The target was an anti-sigma factor antagonist from Bacillota.

Target sequence: MPLTVKKQGEKLVASIRGDIDHHSALALRNAIDEAISRFRSKTLVLDFSEVTFMDSSGVGLVLGRYRNICAYGGELELRGLSLRHMKIMKLSGIEKIAKIKGGEENVKAAK

Starting nanobody (VHH), numbered sequentially along the chain: EVQLVESGGGQVETGGSLRLSCQASGSVSEILRVAWFRQRPGKEREFVATITPAIDLPTYGSSVKGRFTISRDNAKSTVYLQMNSLKPEDTAVYYCYARTQESESWGQGTQVTVSS

Co-folded model of the target and the binder:
Amino acid sequence: MPLTVKKQGEKLVASIRGDIDHHSALALRNAIDEAISRFRSKTLVLDFSEVTFMDSSGVGLVLGRYRNICAYGGELELRGLSLRHMKIMKLSGIEKIAKIKGGEENVKAAK
Amino acid sequence: EVQLVESGGGQVETGGSLRLSCQASGSVSEILRVAWFRQRPGKEREFVATITPAIDLPTYGSSVKGRFTISRDNAKSTVYLQMNSLKPEDTAVYYCYARTQESESWGQGTQVTVSS
């Protein structure tokens, strides 16, 4: 399972490589949740820079992790989304719960 | 920019109740998350409760779960913290917090004092 999880200050960075689909999502969820439980960092960062394919399982992965970290007041940040993957997240309303960095700039941030 | 104003603090006896209000103004449509934090004497600021409007998800810190309830009134751009069964250890300055994609905003705080 291509996943690297590192604590960087108050951030827990989960770097995902390869595909996010219904087969890989369960293992990713379990590994990230174990790290969340262990470190309880202020911010969970999901880094999609090396994700090659993502279907709707990626939306579920993000939403589930957000629900998990809310229990202790944590925040969720997404990094490294491609333009295609950014569109999937925005169409699913993920920008309403998570801070999104990388890929296409937010119009509000550019103003 | 979002501005937050807390109210409803005060002094109450152990076992009593208070309702805190946090009224938001400015770019309120950009708010993604509202939370309450508190700072007890000599302690660091700690999480109390949060609500995520987009998915209607309230969540509570373990020391207040079952006693405190966070709620929203969208028409008034206001979030409430109903605090029941108050204990002396709930004495703190309570801060309202709101986050957008680009910024975080804090209120100035409201004092809650719970007497023995």
């Amino acid at each position: 399972m291509p996943l690297t999880v590192k604590k960087q200050g108050e951030k827990l960075v989960a770097s995902i490589r390869g595909d996010i689909d219904h087969h890989s999502a369960l293992a990713l969820r379990n590994a990230i949740d174990e790290a969340i439980s262990r470190f309880r960092s202020k911010t969970l960062v999901l880094d999609f820079s090396e994700v090659t394919f993502m279907d709707s399982s990626g939306v579920g992965l993000v939403l589930g992790r957000y629900r998990n970290i809310c229990a202790y007041g944590g925040e969720l940040e997404l990094r490294g989304l491609s333009l295609r993957h950014m569109k999937i997240m925005k169409l699913s309303g993920i920008e309403k719960i998570a801070k999104i960095k990388g890929g296409e700039e937010n119009v509000k941030a550019a103003k | 920019e979002v501005q937050l104003v807390e109210s409803g603090g005060g002094q109450v006896e152990t076992g009593g109740s208070l309702r805190l209000s946090c009224q938001a103004s400015g770019s309120v449509s950009e708010i993604l998350r509202v939370a309450w934090f508190r700072q007890r004497p000599g302690k660091e600021r700690e999480f109390v409760a949060t609500i995520t409007p987009a998915i209607d998800l309230p969540t509570y810190g373990s020391s207040v779960k079952g006693r405190f309830t966070i709620s929203r009134d969208n028409a008034k751009s206001t979030v409430y913290l109903q605090m029941n069964s108050l204990k002396p250890e709930d004495t703190a300055v309570y801060y309202c917090y709101a986050r957008t994609q680009e910024s975080e905003s804090w209120g100035q705080g409201t004092q809650v004092t719970v007497s023995s």

All structures here were predicted, and every verdict on binding was computed from them rather than measured.

## Trial 1: R99Y

Applied to the starting nanobody, R99Y was predicted to benefit binding. R99, in CDR3, had formed a salt bridge with target E75 and a hydrogen bond to the backbone of target I97. Tyrosine gave up both and lay against target E75 and K99. Binder R33 also lost its salt bridge to E75 but gained a hydrogen bond to the target's G73 backbone, while binder Y97 and Q101 settled against target E75 and K99, respectively. A neutral ring may have fitted comfortably between an acid and a lysine, where arginine would attract one and repel the other. Y99 was carried forward.

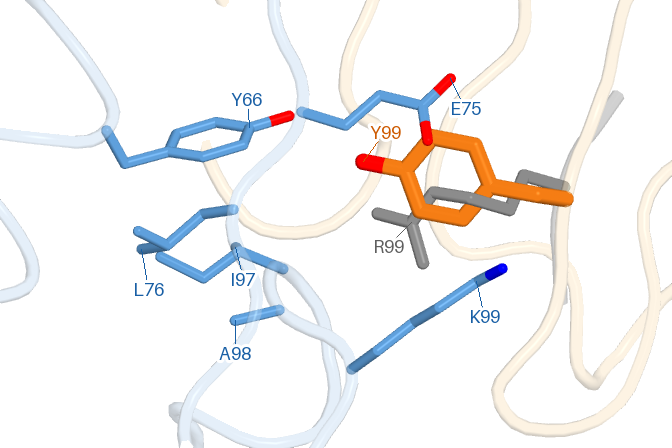
R99Y is shown near target E75, I97 and K99, with the old side chain in gray, the new one in orange and target residues in blue. Throughout, dashed lines are the polar contacts of just the one model drawn; the description keeps to bonds found in a majority of the models.

## Trial 2: L57D

With L57D put into the binder, predicted affinity fell sharply. L57, in CDR2, had only grazed target R67, and the variant could not be placed on the target with confidence. Aspartate might have been expected to pair with that arginine, but there was no reliable structure in which to check, and so light an original contact did not explain so large a loss. Leucine stayed.

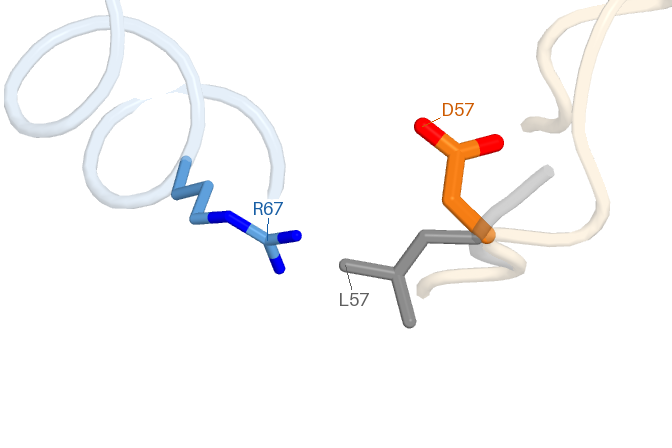
L57D is shown beside target R67, with the variant laid onto the earlier design's pose.

## Trial 3: L32M

L32M seemed to enhance affinity in the predictions. In CDR1, leucine had touched only target K96, whereas methionine extended along K96, I97, A98 and K99, where a target helix runs out into a loop. Its longer, unbranched side chain probably followed this surface more closely while remaining nonpolar. Binder Y97 lost its packing against target E75, but the variant still became the best design so far, now carrying M32 and Y99.

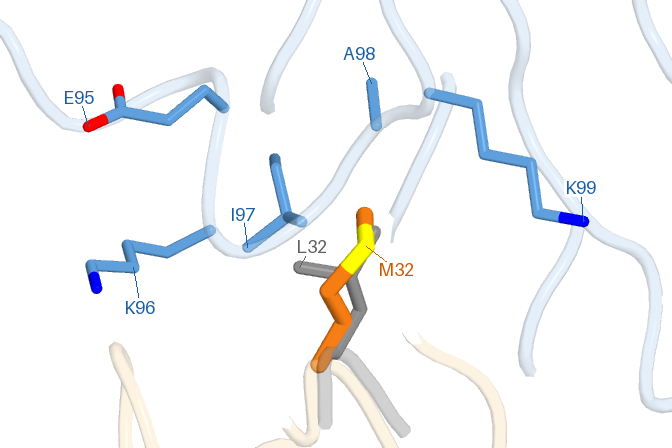
L32M is shown along the target stretch from E95 to K99.

## Trial 4: Y99R

Between the Y99R variant and the best design so far, the better predicted binder was the existing design. Restoring arginine recovered the salt bridge with target E75, but replaced the ring's contact with target K99 by a close approach of two positive charges. Binder M32 lost touch with K99 too. Binder E104 lost both its salt bridge to that lysine and its unfavorable proximity to target E75. The result agreed with trial 1 and suggested that, in these surroundings, the bridge from R99 did not repay its costs. Y99 was retained.

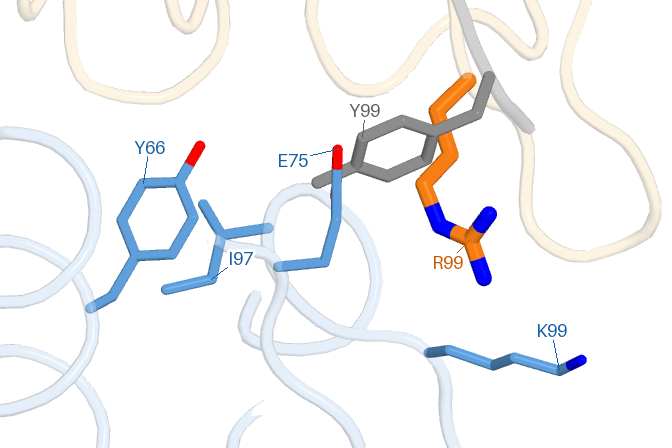
Y99R is shown with target Y66, E75, I97 and K99.

## Trial 5: P58T/Y99R/E104R

The combination P58T/Y99R/E104R raised predicted affinity. In CDR3, binder E104 had bridged to target K99 while sitting close to the like charge of target E75. Now R104 and R99 both formed salt bridges with E75, and R99 no longer showed the repulsion from K99 seen in trial 4. Position 58, in CDR2, made no consistent target contact as either proline or threonine. Nearby, however, binder T50, I55 and L57 gained contacts with target C70, I97 and Y66, respectively, while M32 lost its contact with K99.

Since Y99R alone had been unfavorable, the gain presumably depended on one or both of its companions. Reversing the charge near E75 and letting CDR2 settle differently were both plausible causes, and this trial could not separate them. All three mutations were carried forward with M32.

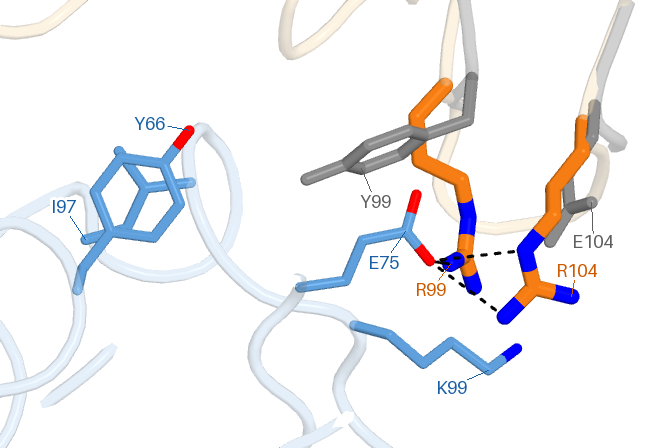
Y99R and E104R are shown with target Y66, E75, I97 and K99.

## Trial 6: R33L

For R33L, the computed result was a large loss of binding relative to the best design so far. R33, in CDR1, had donated a hydrogen bond to the backbone of target G74, in the loop just before E75. Leucine has no side-chain donor and only brushed target Y66. Binder R99 gained some packing against E75, which did not compensate. Arginine's reach and its polar tip probably both mattered here, and R33 was kept.

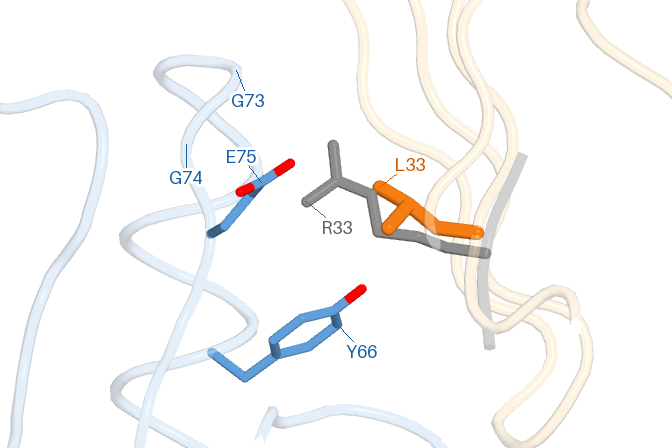
R33L is shown near target Y66, G73, G74 and E75.

## Trial 7: E102R

E102R was predicted to be roughly neutral for binding. This CDR3 glutamate had made only a glancing contact with target K99, and arginine found no steady partner. Tolerance of a full charge reversal suggested that the position lay at the margin of the interface. The best design so far kept E102.

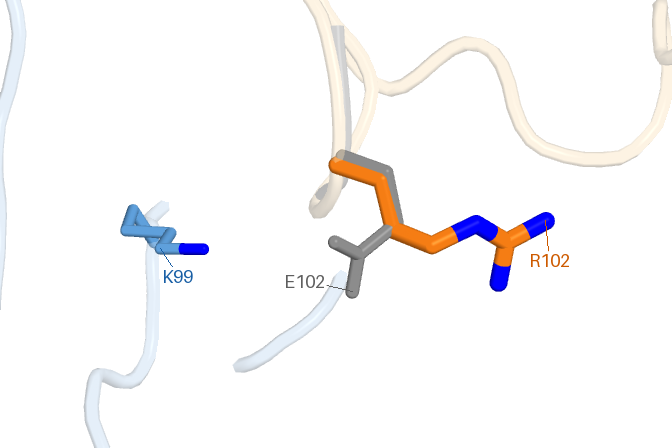
E102R is shown near target K99.

## Trial 8: I55Y/T59A/Y97T

When I55Y/T59A/Y97T went into the binder, modelled affinity fell. In CDR2, Y55 kept isoleucine's contact with target I97, exchanged Y66 for L63 and added a hydrogen bond to the target's S92 backbone. A59 still touched target C70 but lacked the hydroxyl that had bonded to its backbone. In CDR3, Y97 had both lain against target E75 and hydrogen-bonded to it, and the shorter threonine did neither. Binder L57 also lost contact with C70, and Q101 lost its backbone hydrogen bond to target K99.

The lost interactions may have outweighed the new ones at position 55, but no single mutation could be blamed. None was adopted.

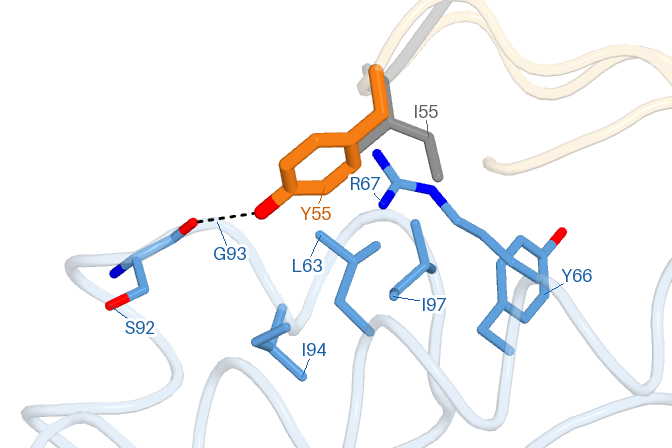
I55Y is shown among target L63, Y66, S92 and I97.

## Trial 9: Q101R

Q101R appeared to diminish predicted affinity severely. Q101, in CDR3, had hydrogen-bonded to the backbone of target E95, A98 and I100, and also met target K99 through packing and a backbone hydrogen bond. Arginine traded all of this for a salt bridge with the target's own E104, and binder M32 lost contact with A98. Glutamine's amide can both donate and accept hydrogen bonds, and it apparently matched this loop in a way the longer, charged side chain could not. Q101 stayed.

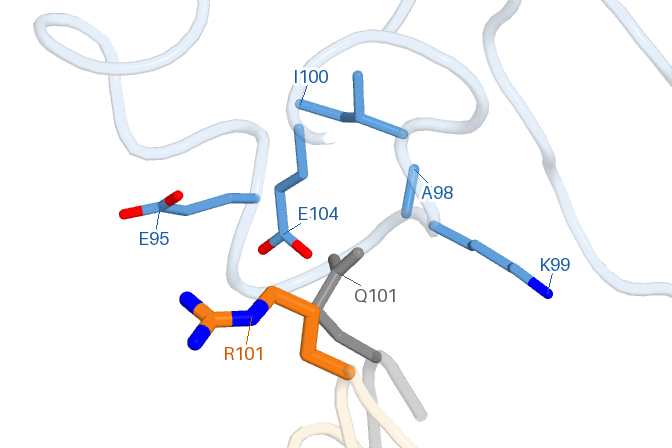
Q101R is shown with target E95, A98, K99, I100 and E104.

## Trial 10: T52V/I55V/R99M

Comparing T52V/I55V/R99M with the best design so far, the predictions favored the existing design by a wide margin. In CDR2, V52 still touched target Y66 but lost threonine's hydrogen bond to it, along with contact with target I97. The shortened V55 kept I97 and lost Y66. M99 lay against target E75 and K99 without a salt bridge. Elsewhere, binder R104 came close to the like charge of K99, T50 left target C70, and Q101 lost its backbone bond to K99.

A looser hold on Y66 and I97 and poorer charge pairing could each have contributed. The mutations were rejected together.

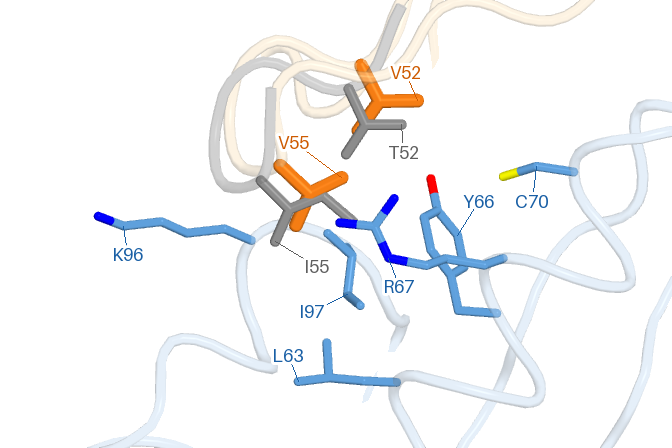
T52V and I55V are shown near target L63, Y66, C70 and I97.

## Trial 11: Q101Y

Q101Y lowered predicted affinity. Tyrosine rested against target E95 and K99 and kept a hydrogen bond to the I100 backbone, but glutamine's other hydrogen bonds disappeared. Binder E102 gained a salt bridge with K99, while M32 and T52 lost their respective contacts with target A98 and I97. The penalty was milder than with arginine, perhaps because tyrosine preserved part of the hold on this loop. Glutamine was again retained.

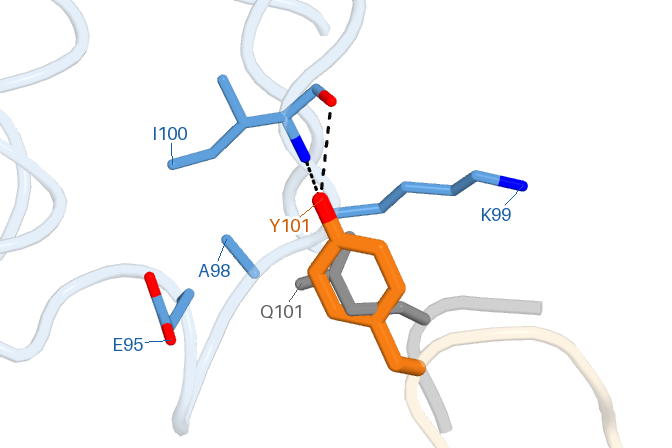
Q101Y is shown against target E95, A98, K99 and I100.

## Trial 12: T52A

Binding of the T52A variant was computed to be far weaker than that of the best design so far. Alanine remained against target Y66 but lost the hydrogen bond to it and the contact with target I97, with no other contacts changing. Valine had lost the same interactions in trial 10, and this single mutation showed that position 52 mattered by itself. Threonine probably suited the spot because it offered both a hydroxyl and a small nonpolar surface. T52 was kept.

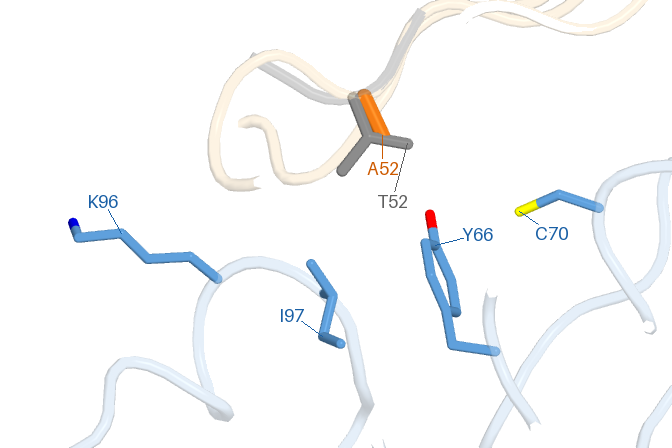
T52A is shown with target Y66, C70, K96 and I97.

## Trial 13: Q101A

Applied to this binder, Q101A was predicted to be strongly detrimental. Alanine made only faint contact with target K99 and none of glutamine's hydrogen bonds, and added packing between binder R99 and target E75 did not make up for it. Because a small side chain also fared badly, the earlier losses here were unlikely to reflect crowding alone. The hydrogen bonds themselves seemed important, and Q101 remained.

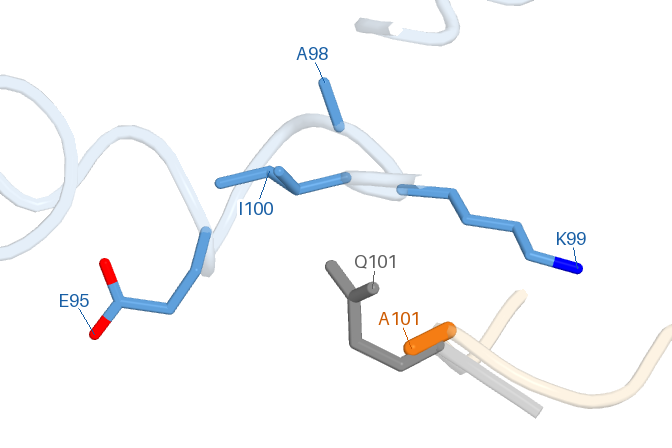
Q101A is shown beside target E95, A98, K99 and I100.

## Trial 14: A54W/I55V/Q101D

With A54W/I55V/Q101D in the binder, predicted affinity dropped steeply, and no dependable binding arrangement emerged. Previously, A54 in CDR2 had touched target K96, I55 had lain against target Y66 and I97, and Q101 had held the target loop. Tryptophan added considerable bulk, valine shortened a nonpolar contact, and aspartate could not donate hydrogen bonds to backbone carbonyls. The other results at position 101 made Q101D a reasonable suspect, but its share was unknown. None of these mutations was kept.

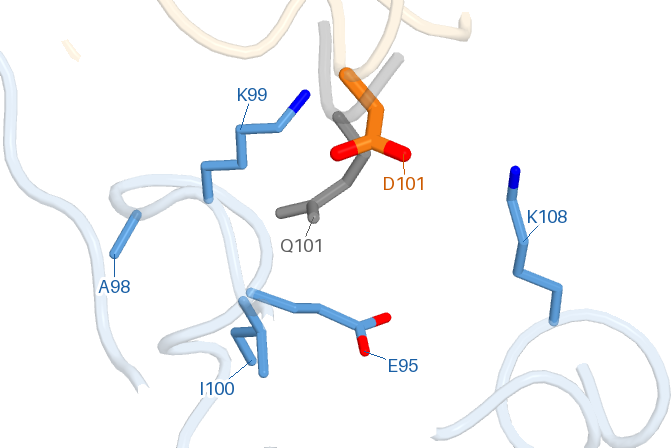
Q101D is shown with target E95, A98, K99, I100 and K108.

## Trial 15: M32Q

In the predictions, M32Q seemed to diminish affinity greatly. Methionine had covered target K96, I97 and A98. Glutamine kept K96 and added a hydrogen bond to the target's E95 backbone, but lost I97 and A98, and binder Q101 lost its backbone bond to target K99. The two side chains are similar in length, so the result pointed to a need for nonpolar character as well as reach. M32 stayed.

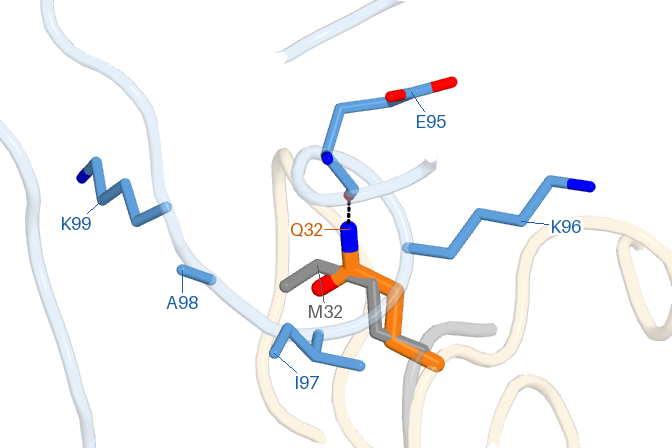
M32Q is shown alongside target residues E95 through K99.

## Trial 16: M32K

Of the M32K variant and the best design so far, the latter was expected to bind far better. The variant had no trustworthy placement on the target, so its contacts could not be read. Lysine would have brought a positive charge to a nonpolar contact flanked by target K96 and K99, a plausible mismatch that fitted the result with glutamine. Methionine was retained.

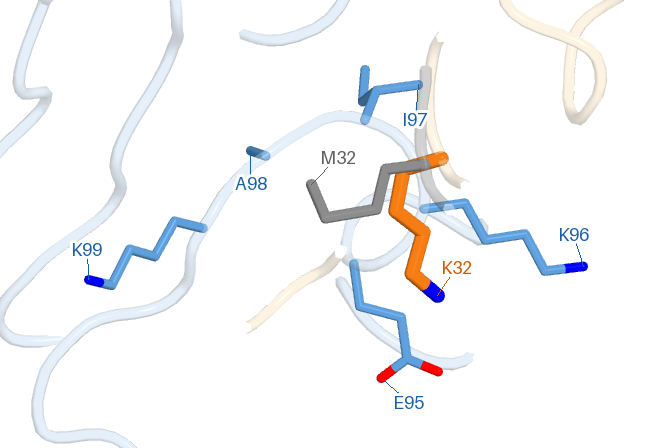
M32K is shown near target K96, I97, A98 and K99.

## Trial 17: L57R

L57R sent computed affinity sharply down. By this stage, binder L57 lay against Y66, R67 and C70 on a target helix. Arginine kept only R67 and placed its own positive charge close to it. Binder T59 gained contact with target A71 but lost its hydrogen bond to the C70 backbone. Repulsion may have contributed, although aspartate had also fared badly in an earlier design. Taken together, the results suggested a preference for a nonpolar side chain over either charge, and L57 was kept.

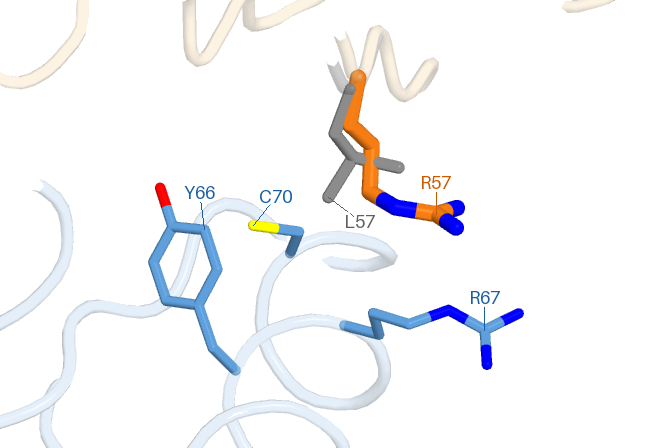
L57R is shown against target Y66, R67 and C70.

## Trial 18: R33Y/T50E/L57F

For R33Y/T50E/L57F, the prediction was a large loss of binding relative to the best design so far, with no reliable model of the complex. The mutations removed the arginine that had bonded to the target's G74 backbone, put a charge where T50 in CDR2 had touched target C70, and enlarged the side chain lying against target Y66, R67 and C70. Trial 6 made the loss of R33 a likely contributor, but neither T50E nor L57F was tested alone. The variant was set aside.

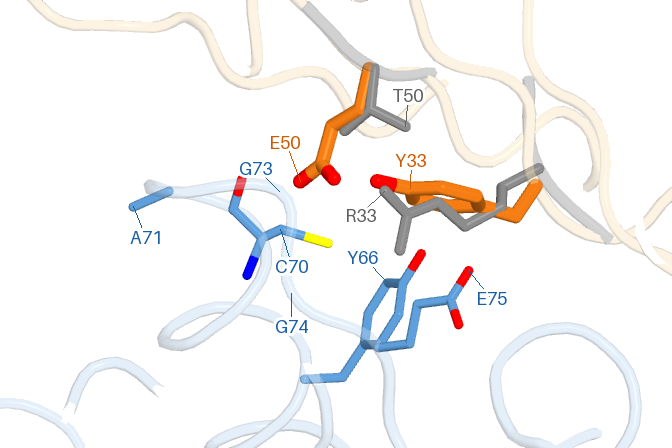
R33Y and T50E are shown near target Y66, C70, G74 and E75, with the variant laid onto the earlier design's pose.

## The resulting design

The best design overall came from trial 5. It differed from the start by L32M/P58T/E104R, position 99 having returned to arginine. It was predicted to bind far better than the starting nanobody, and its interface was modelled with confidence.

Final sequence: EVQLVESGGGQVETGGSLRLSCQASGSVSEIMRVAWFRQRPGKEREFVATITPAIDLTTYGSSVKGRFTISRDNAKSTVYLQMNSLKPEDTAVYYCYARTQESRSWGQGTQVTVSS

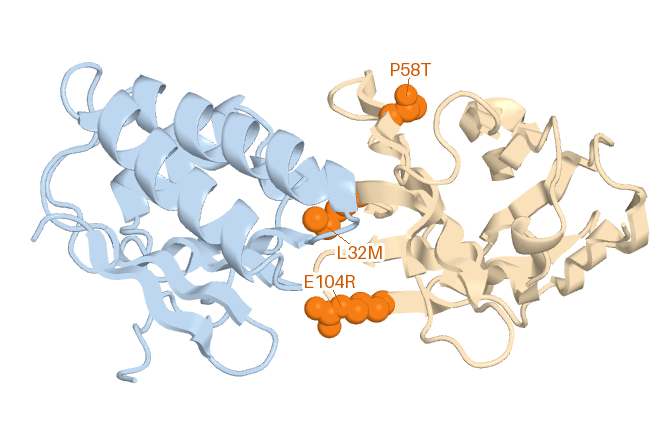
The whole final complex is shown with the target in pale blue, the binder in pale orange and the side chains that differ from the start as orange spheres.

## What the predictions favored

Along the target's E95 to I100 stretch, the predictions favored glutamine at binder position 101 to hydrogen-bond with the backbone, and a long, flexible, nonpolar methionine at 32 to cover K96, I97 and A98. Every replacement tried for Q101 lowered predicted binding, as did polar or charged residues at 32.

Around target Y66, C70 and I97, they favored the hydroxyl-bearing T52 and the nonpolar L57. Binder T50, A54, I55 and T59 completed this surface but were changed only in combinations, and framework F47, against target A71, Y72 and G73, was never varied.

Near target G74 and E75, they favored R33 as a backbone hydrogen-bond donor, with Y97, R99 and R104 gathered around the glutamate. That arginine pair was supported only as a package with T58, and tyrosine was preferred at 99 in designs with P58 and E104. Position 102 tolerated either charge.

The changes to avoid were charge at binder positions 32 and 57, and loss of the hydrogen bonds made by R33, T52 and Q101. At positions 32 and 101, a new hydrogen bond or salt bridge did not make up for the fit it displaced in the predicted complex.